Designing a small binder for a bacterial thermonuclease family protein

The starting design is an 88-residue minibinder that lays a loop and parts of two helices against its target, a bacterial thermonuclease family protein. All structures and outcomes here are predictions, with no binding experiments behind them.

Target sequence: MSLTLTSVTSVADTRFQGKAVRVLDGDTIEVLADGNRNVRVRLANIDAPEKTQPFGQKSKEHLIDLVAGKNVEVIDVGGDQYGRRIGRILVDGQEANVEQVRSGLAWVYSRYNHDGQLPSLENTARSQRIGLWVDPKPQAPWEFRRGQK

Starting binder: MLKKKLRKKTQKISPKLERTLVRVAMAVFGVNAPVSEFNEEEKKYYKLIKDYFKKEGVFLEVEDGKLSDEEFEFILEVLYEFLEELEQ

The two are predicted to dock like this:
Amino acid sequence: MSLTLTSVTSVADTRFQGKAVRVLDGDTIEVLADGNRNVRVRLANIDAPEKTQPFGQKSKEHLIDLVAGKNVEVIDVGGDQYGRRIGRILVDGQEANVEQVRSGLAWVYSRYNHDGQLPSLENTARSQRIGLWVDPKPQAPWEFRRGQK
Amino acid sequence: MLKKKLRKKTQKISPKLERTLVRVAMAVFGVNAPVSEFNEEEKKYYKLIKDYFKKEGVFLEVEDGKLSDEEFEFILEVLYEFLEELEQ
Repeated sequence: MSLTLTSVTSVADTRFQGKAVRVLDGDTIEVLADGNRNVRVRLANIDAPEKTQPFGQKSKEHLIDLVAGKNVEVIDVGGDQYGRRIGRILVDGQEANVEQVRSGLAWVYSRYNHDGQLPSLENTARSQRIGLWVDPKPQAPWEFRRGQK
Repeated sequence: MLKKKLRKKTQKISPKLERTLVRVAMAVFGVNAPVSEFNEEEKKYYKLIKDYFKKEGVFLEVEDGKLSDEEFEFILEVLYEFLEELEQ
């Protein structure tokens, strides 16, 4: 295999692949990528309940079912200042970010959301009382972090 | 909390126990250790480490019983997290 790098071709996709070796919570995984790197990836567009918040463990377990031990493709939408990647996770013909919302196991993070499909999927999960939406007044993770309740 | 509070438990695990736990952790992923030969202490730690890896969402499929260097280092990182919690 001849690796030919041009300034345009090698960077155009902002994508990488690797094995999902760890799921830390419902919106954060670690991917063991090519080049001997364990890369922490925050799932873009969504915010999952915290580990200590209602549905936090179920959100994590659902993400485990989607990605753990599998080769995933990460569409990198930009890293944060601590070296984490922020990305969309493609696996088994699905996007894990979307499936977390569809299943009522994550909120759309509307301030940062760039996926126009997510709001309607969240509204459907809400109306069907799927996952965390069984609670008529669920606390958003960003409110939980701020008020710790 | 303060680092001094963590240091109140200054007792470190012995080098012998540490090497045992590394060997047991590798066995969780089917690498280099016949679990059938574990003594009772090793079987106890095998279950604890396996349960910890599952709880933390750690998954690794090892091809042909061979670990890459990065896979080995990853397992060690998680094992040392377990050891920190075990030491309290």

In the binder's loop, Gly57 and Phe59 form backbone-to-backbone hydrogen bonds with target strand residues Val23 and Val21, respectively. The Phe59 ring rests on target Ile64 and Ala68. Binder Lys55 and Glu61 add backbone hydrogen bonds to target Lys60 and Lys19.

Target Arg22 forms salt bridges with Glu56 in the binder's third helix and Glu81 in its fourth, and touches binder Val58. Also from the fourth helix, Phe74 meets target Val21 and Arg22, and Glu70 meets target Leu32 and Asn36. Each step mutates the working design, the best binder so far.

Would the binder bind better or worse after changing phenylalanine 59 to glutamine and phenylalanine 74 to tyrosine? Worse, the prediction says. The variant has no reliable placement, so its contacts are unknown. Polar glutamine probably suits target Ile64 and Ala68 less than a nonpolar ring does, though tyrosine's hydroxyl near target Val21 may also cost something.

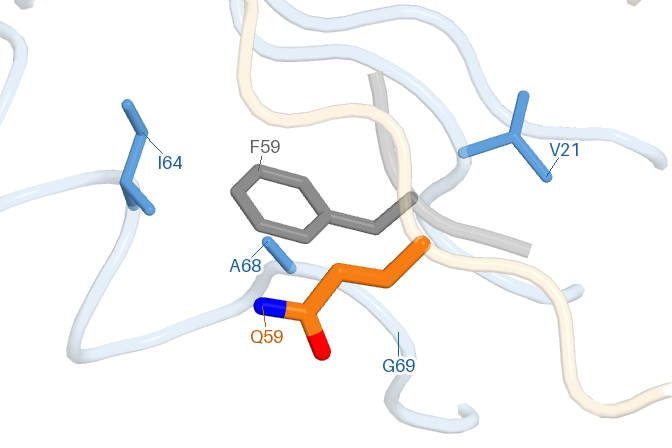
Phenylalanine 59 to glutamine near target Val21, Ile64 and Ala68, with the old side chain gray, the new one orange and target residues blue. These views use one predicted model apiece and draw its polar contacts as dashes; only those that persist from model to model count as bonds in the text.

Does the variant with glycine 57 to methionine and glutamate 70 to threonine retain less affinity than the working design? Yes, it is predicted to retain less, and its position is uncertain. Glycine allows backbone shapes that other residues resist, which may matter for the bond to target Val23. The effect of threonine cannot be separated out.

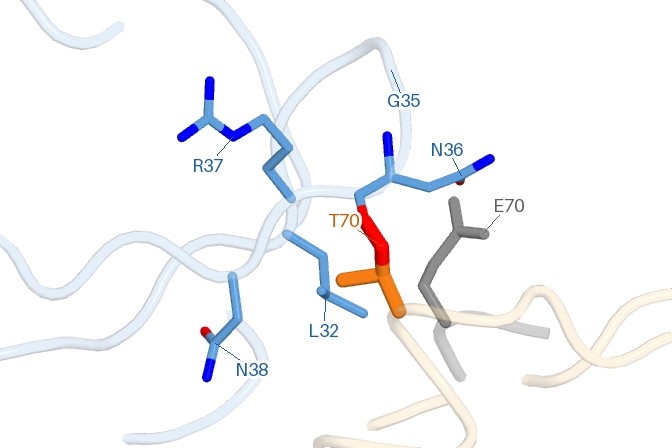
Glutamate 70 to threonine, with target Leu32 and Asn36.

Would a variant with glutamate 56 to isoleucine and glutamate 70 to methionine outcompete the working design? No, it is expected to lose, and no dependable complex emerges. Isoleucine cannot replace the salt bridge to target Arg22, a plausible cause, although methionine may also disturb the fit at target Leu32 and Asn36.

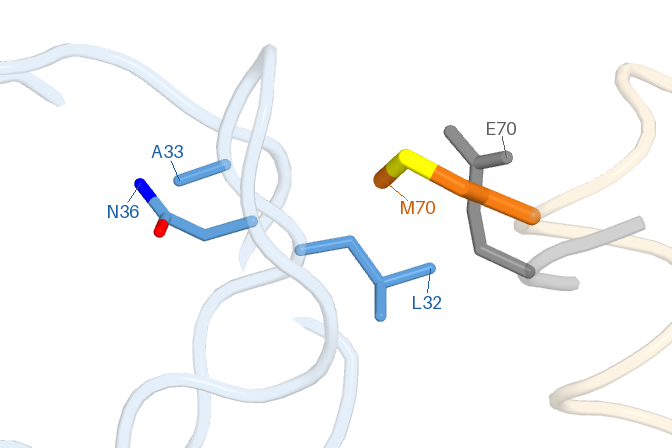
Glutamate 70 to methionine, with target Leu32, Ala33 and Asn36.

Is the variant with glutamate 63 to proline and glutamate 70 to serine predicted to be an improvement? Yes, an improvement, and both mutations enter the working design. Ser70 touches target Leu32 and Asn36 as glutamate does, and position 63 makes no lasting target contact either way, so these contacts do not explain the gain. Proline may stiffen the loop, or serine may sit more easily beside leucine than a charged group does.

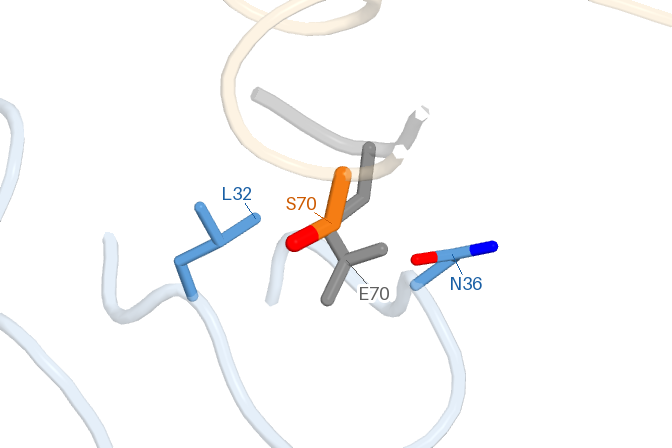
Glutamate 70 to serine, with target Leu32 and Asn36.

What is the likely effect of leucine 60 to histidine with glutamate 61 to aspartate? Likely a loss in predicted binding. In the working design, Leu60 only grazes target Lys19 and Val21, and Glu61 now only brushes that lysine. His60 sits more closely against both, and Asp61 makes a backbone hydrogen bond to the lysine, but binder Ser70 leaves target Leu32. A closer loop may come at the helix's expense.

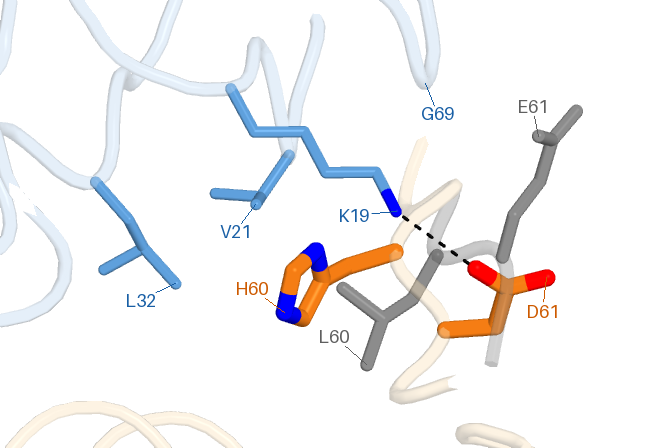
Leucine 60 to histidine and glutamate 61 to aspartate, with target Lys19, Val21, Leu32 and Gly69.

Would binding be better or worse after glutamate 61 to serine and glutamate 71 to asparagine? Far worse, by prediction, with no trustworthy placement. In the working design, Glu71 forms a salt bridge with target Lys19. Shorter, neutral asparagine cannot keep it, which probably matters more than the faint contact of Glu61.

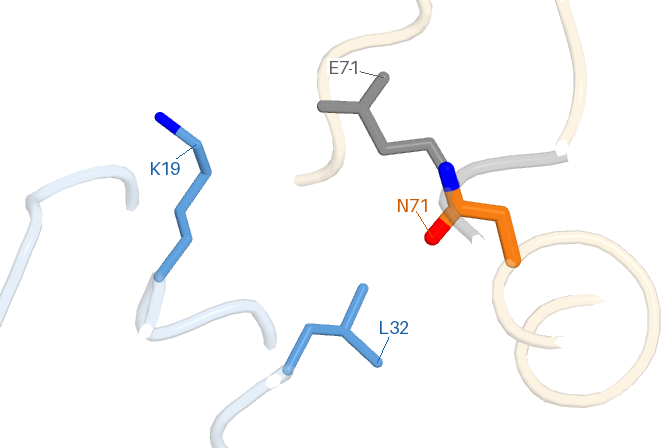
Glutamate 71 to asparagine, with target Lys19 and Leu32.

Does the variant with serine 70 to isoleucine and phenylalanine 74 to tryptophan retain less affinity? Yes, its modelled affinity is lower. Ile70 keeps serine's partners and adds target Arg37. Phe74 by now rests on target Val21 alone, whereas Trp74 also reaches target Arg22 and Leu32. The added contacts leave the loss unexplained, and show that touching more of the target need not help.

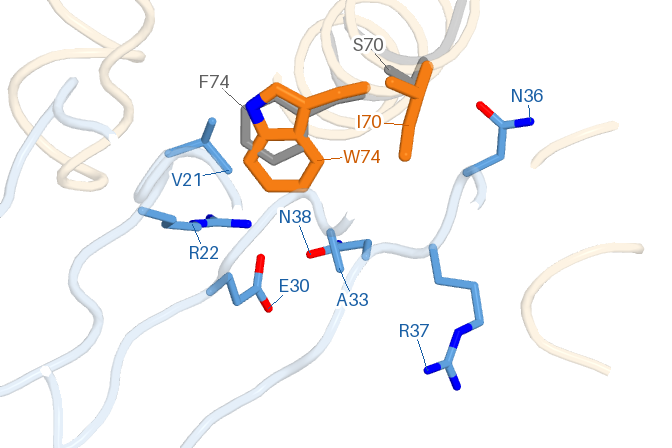
Serine 70 to isoleucine and phenylalanine 74 to tryptophan, with target Val21, Arg22, Asn36 and Arg37.

Would a variant with glutamate 56 to lysine and leucine 60 to glutamine outcompete the working design? No, it is predicted to lose by a wide margin, and it finds no clear seat. Lysine puts a positive charge where glutamate pairs with target Arg22, so repulsion is a reasonable inference. Losing the nonpolar Leu60 may contribute.

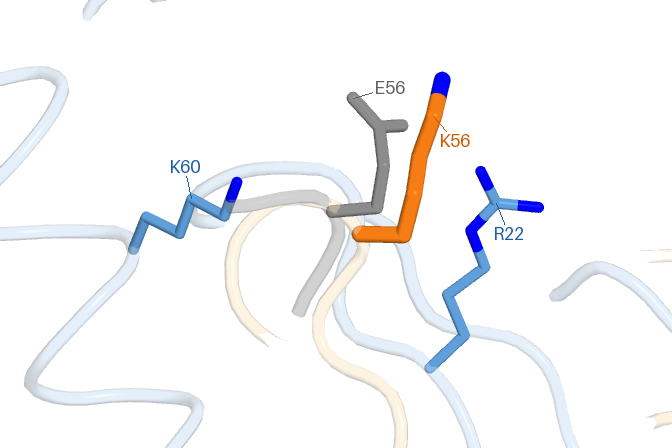
Glutamate 56 to lysine, with the variant laid onto the earlier design's pose beside target Arg22 and Lys60.

Is the variant with valine 58 to isoleucine and glutamate 61 to valine predicted to improve on the working design? Yes, greatly, and both mutations are carried forward. Ile58 still leans on target Arg22, with an extra carbon that may cover its hydrocarbon stem better. Where Glu61 hardly reaches target Lys19, Val61 makes a backbone hydrogen bond to it and rests on target Gly69. Valine's preference for an extended backbone may help, but the credit cannot be divided between the mutations.

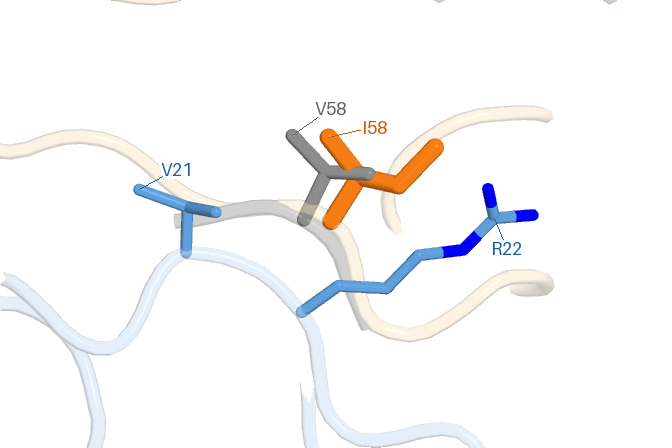
Valine 58 to isoleucine, with target Val21 and Arg22.

What is the likely effect of glycine 57 to valine with phenylalanine 74 to valine? Likely a large loss in computed binding, with no credible arrangement on the target. A branched residue at 57 may distort the backbone that bonds to target Val23, while a short one at 74 may fail to reach target Val21.

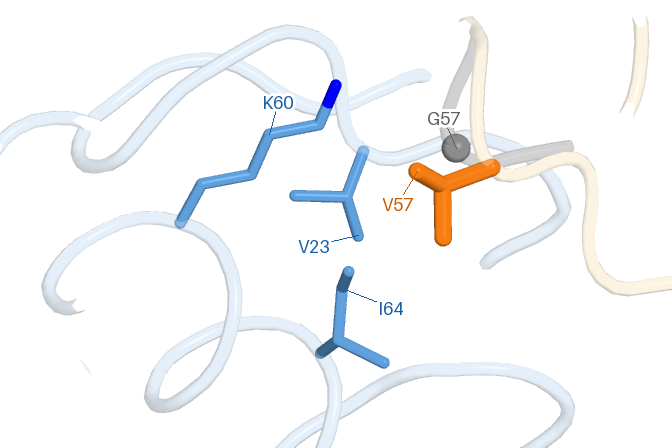
Glycine 57 to valine, with target Val23, Lys60 and Ile64.

Would the binder bind better or worse after glutamate 56 to glutamine and glutamate 81 to glutamine? Far worse, it is predicted, and its placement becomes unreliable. Both glutamates form salt bridges with target Arg22. Glutamine has nearly the same shape without the charge, which suggests that charge matters at one or both positions.

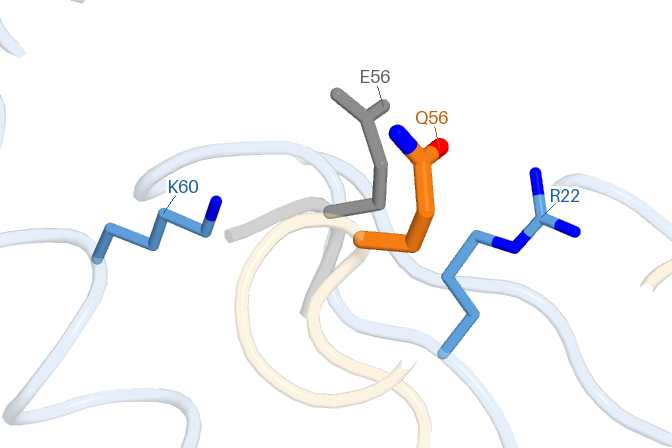
Glutamate 56 to glutamine, with target Arg22 and Lys60.

Does the variant with isoleucine 58 to phenylalanine and glutamate 71 to isoleucine retain less affinity? Yes, it is expected to retain far less, and its new contacts cannot be established. A rigid ring may crowd target Arg22 where isoleucine fits, and Ile71 has no charge to offer target Lys19.

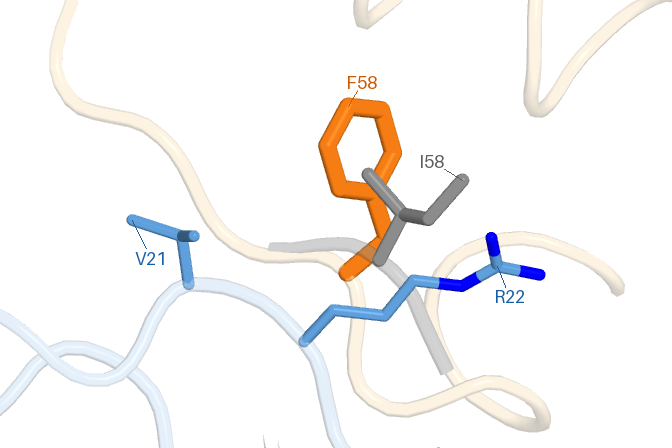
Isoleucine 58 to phenylalanine, with target Val21 and Arg22.

Would a variant with tyrosine 52 to phenylalanine and isoleucine 58 to valine outcompete the working design? No, the prediction has it losing. Position 52 has no steady hold on the target in either form, and Val58 still meets target Arg22. The result fits the idea that isoleucine fills this spot better, though removing tyrosine's hydroxyl could affect the binder's own fold.

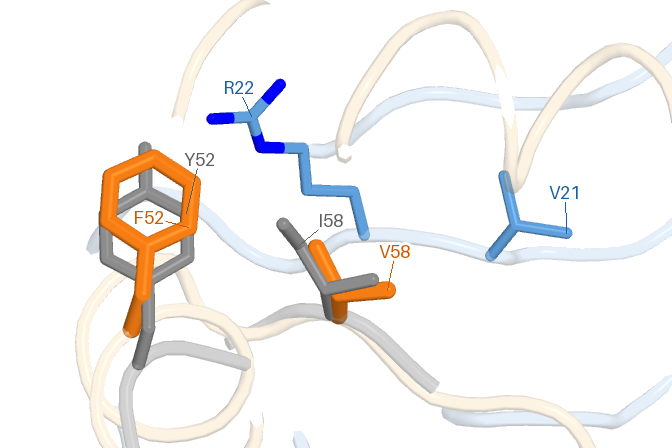
Tyrosine 52 to phenylalanine and isoleucine 58 to valine, with target Val21 and Arg22.

Is the variant with glutamate 77 to glutamine and glutamate 81 to aspartate predicted to be an improvement? No, a large setback. Gln77 gives up a faint contact with target Asn38, Asp81 loses the salt bridge to target Arg22, and binder Ser70 slips off target Leu32. Aspartate is one carbon shorter than glutamate and may have trouble spanning the gap.

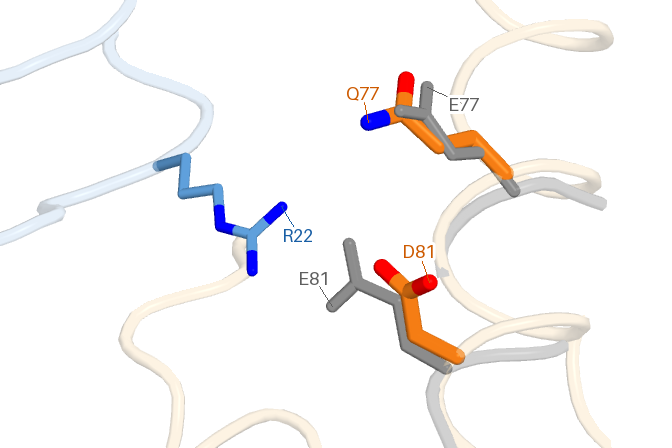
Glutamate 77 to glutamine and glutamate 81 to aspartate, with the old binder laid onto the new pose beside target Arg22.

What is the likely effect of phenylalanine 74 to tryptophan with glutamate 81 to aspartate? Likely a large loss in modelled binding. This time Asp81 keeps the bridge to target Arg22, so a broken bridge cannot explain both aspartate results. Trp74 keeps target Val21 and adds target Leu32, which binder Ser70 again loses. Perhaps the shorter acid shifts the helix in both variants, though the larger ring may share the blame here.

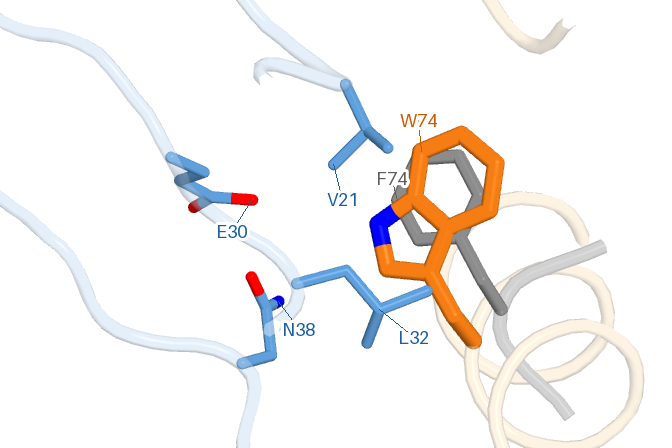
Phenylalanine 74 to tryptophan, with target Val21, Glu30, Leu32 and Asn38.

Would binding be better or worse after serine 70 to threonine and glutamate 81 to threonine? Far worse, according to the prediction. Thr70 stays against target Leu32 and Asn36 but lacks the backbone hydrogen bond that Ser70 now makes to that asparagine. Short, neutral Thr81 loses the bridge to target Arg22. Either loss could contribute.

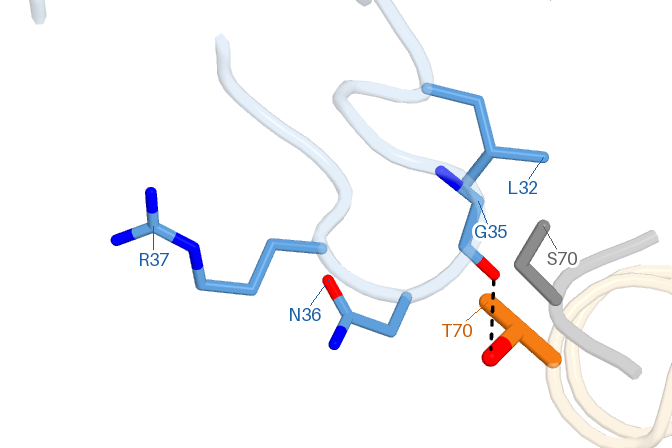
Serine 70 to threonine, with target Leu32 and Asn36.

Does the variant with glutamate 56 to arginine and glutamate 71 to glutamine retain less affinity? Yes, its computed affinity is far lower, and no convincing complex appears. Arg56 would probably repel target Arg22 where glutamate attracts it, and Gln71 removes the charge that pairs with target Lys19.

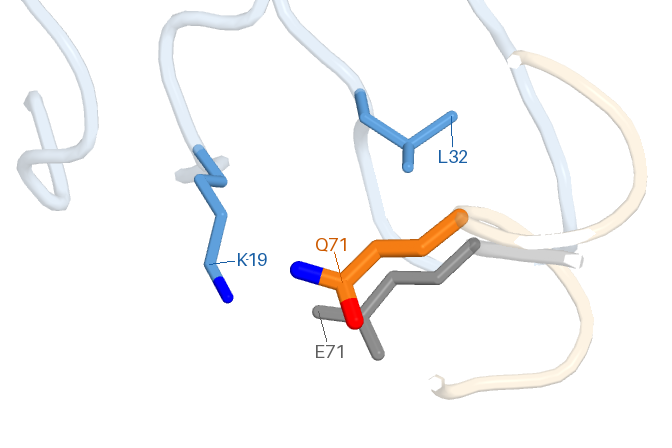
Glutamate 71 to glutamine, with the variant laid onto the earlier design's pose beside target Lys19 and Leu32.

Would a variant with phenylalanine 59 to leucine and glutamate 81 to tryptophan outcompete the working design? No, it is expected to lose heavily, and where it sits is unclear. Leucine remains nonpolar but may cover target Ile64 and Ala68 less fully than the ring. Tryptophan replaces an acidic partner of target Arg22 with uncharged bulk, which could be enough by itself.

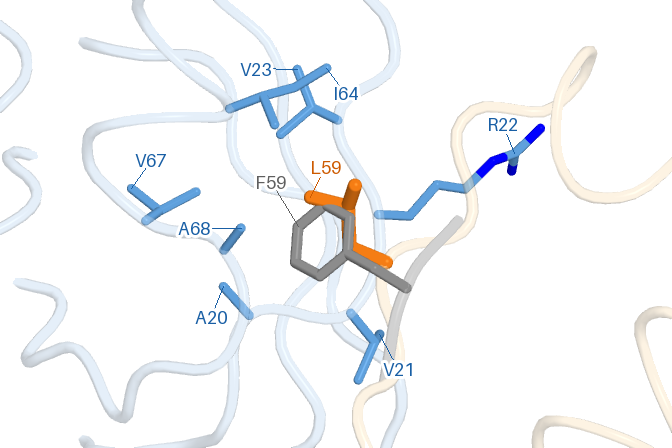
Phenylalanine 59 to leucine, with target Val21, Ile64, Val67 and Ala68.

Is the variant with phenylalanine 38 to leucine and glutamate 77 to aspartate predicted to improve on the working design? Yes, an improvement, and both mutations stay. Binder position 38 has no persistent target contact before or after, and Asp77 drops glutamate's light touch on target Asn38. The contacts offer no explanation, so the effect may be indirect.

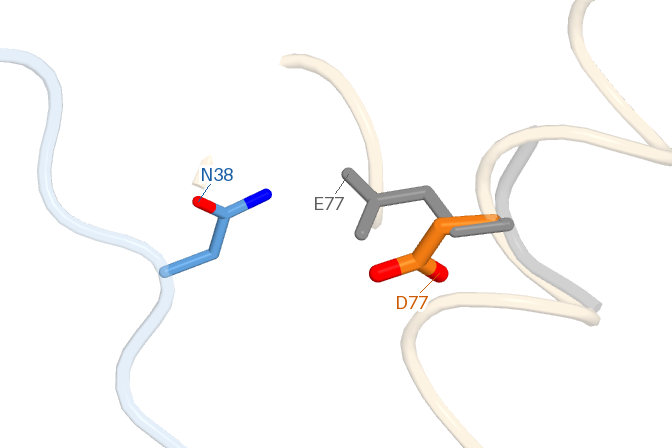
Glutamate 77 to aspartate, with target Asn38.

This last working design is the best overall, with a confidently modelled interface and far better predicted binding than the start. It carries Leu38, Ile58, Val61, Pro63, Ser70 and Asp77.

Final binder: MLKKKLRKKTQKISPKLERTLVRVAMAVFGVNAPVSELNEEEKKYYKLIKDYFKKEGIFLVVPDGKLSDSEFEFILDVLYEFLEELEQ

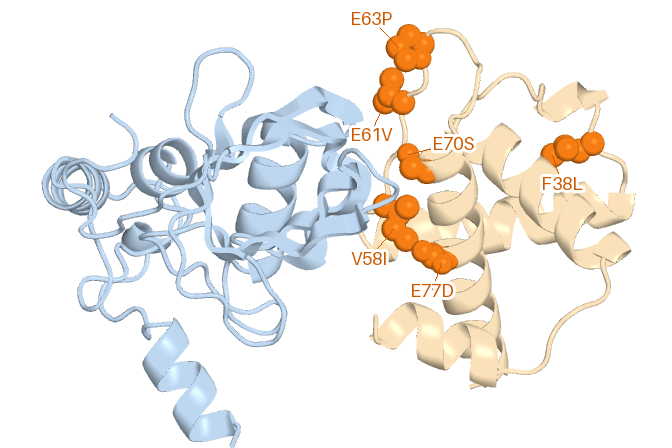
The whole final complex, with the target pale blue, the binder pale orange and side chains that differ from the start as orange spheres.

The predictions favor a binder loop that pairs its backbone with target Val21 and Val23. That loop does best with glycine at 57, isoleucine at 58 against target Arg22, phenylalanine at 59 over target Ile64 and Ala68, and valine at 61 beside target Gly69. They also favor long acidic side chains around the target's positive charges: binder Glu56 and Glu81 for target Arg22, and binder Glu71 for target Lys19. On the fourth helix, a small serine at 70 suits target Leu32 and Asn36, and phenylalanine at 74 covers target Val21 and Leu32.

The predictions disfavor neutralizing those three glutamates, reversing the charge at 56, shortening the acid at 81, adding a side chain at 57, putting a ring at 58, enlarging Ser70, or replacing Phe59 or Phe74. Because every step changes two residues together, each of these preferences remains an inference about the individual position.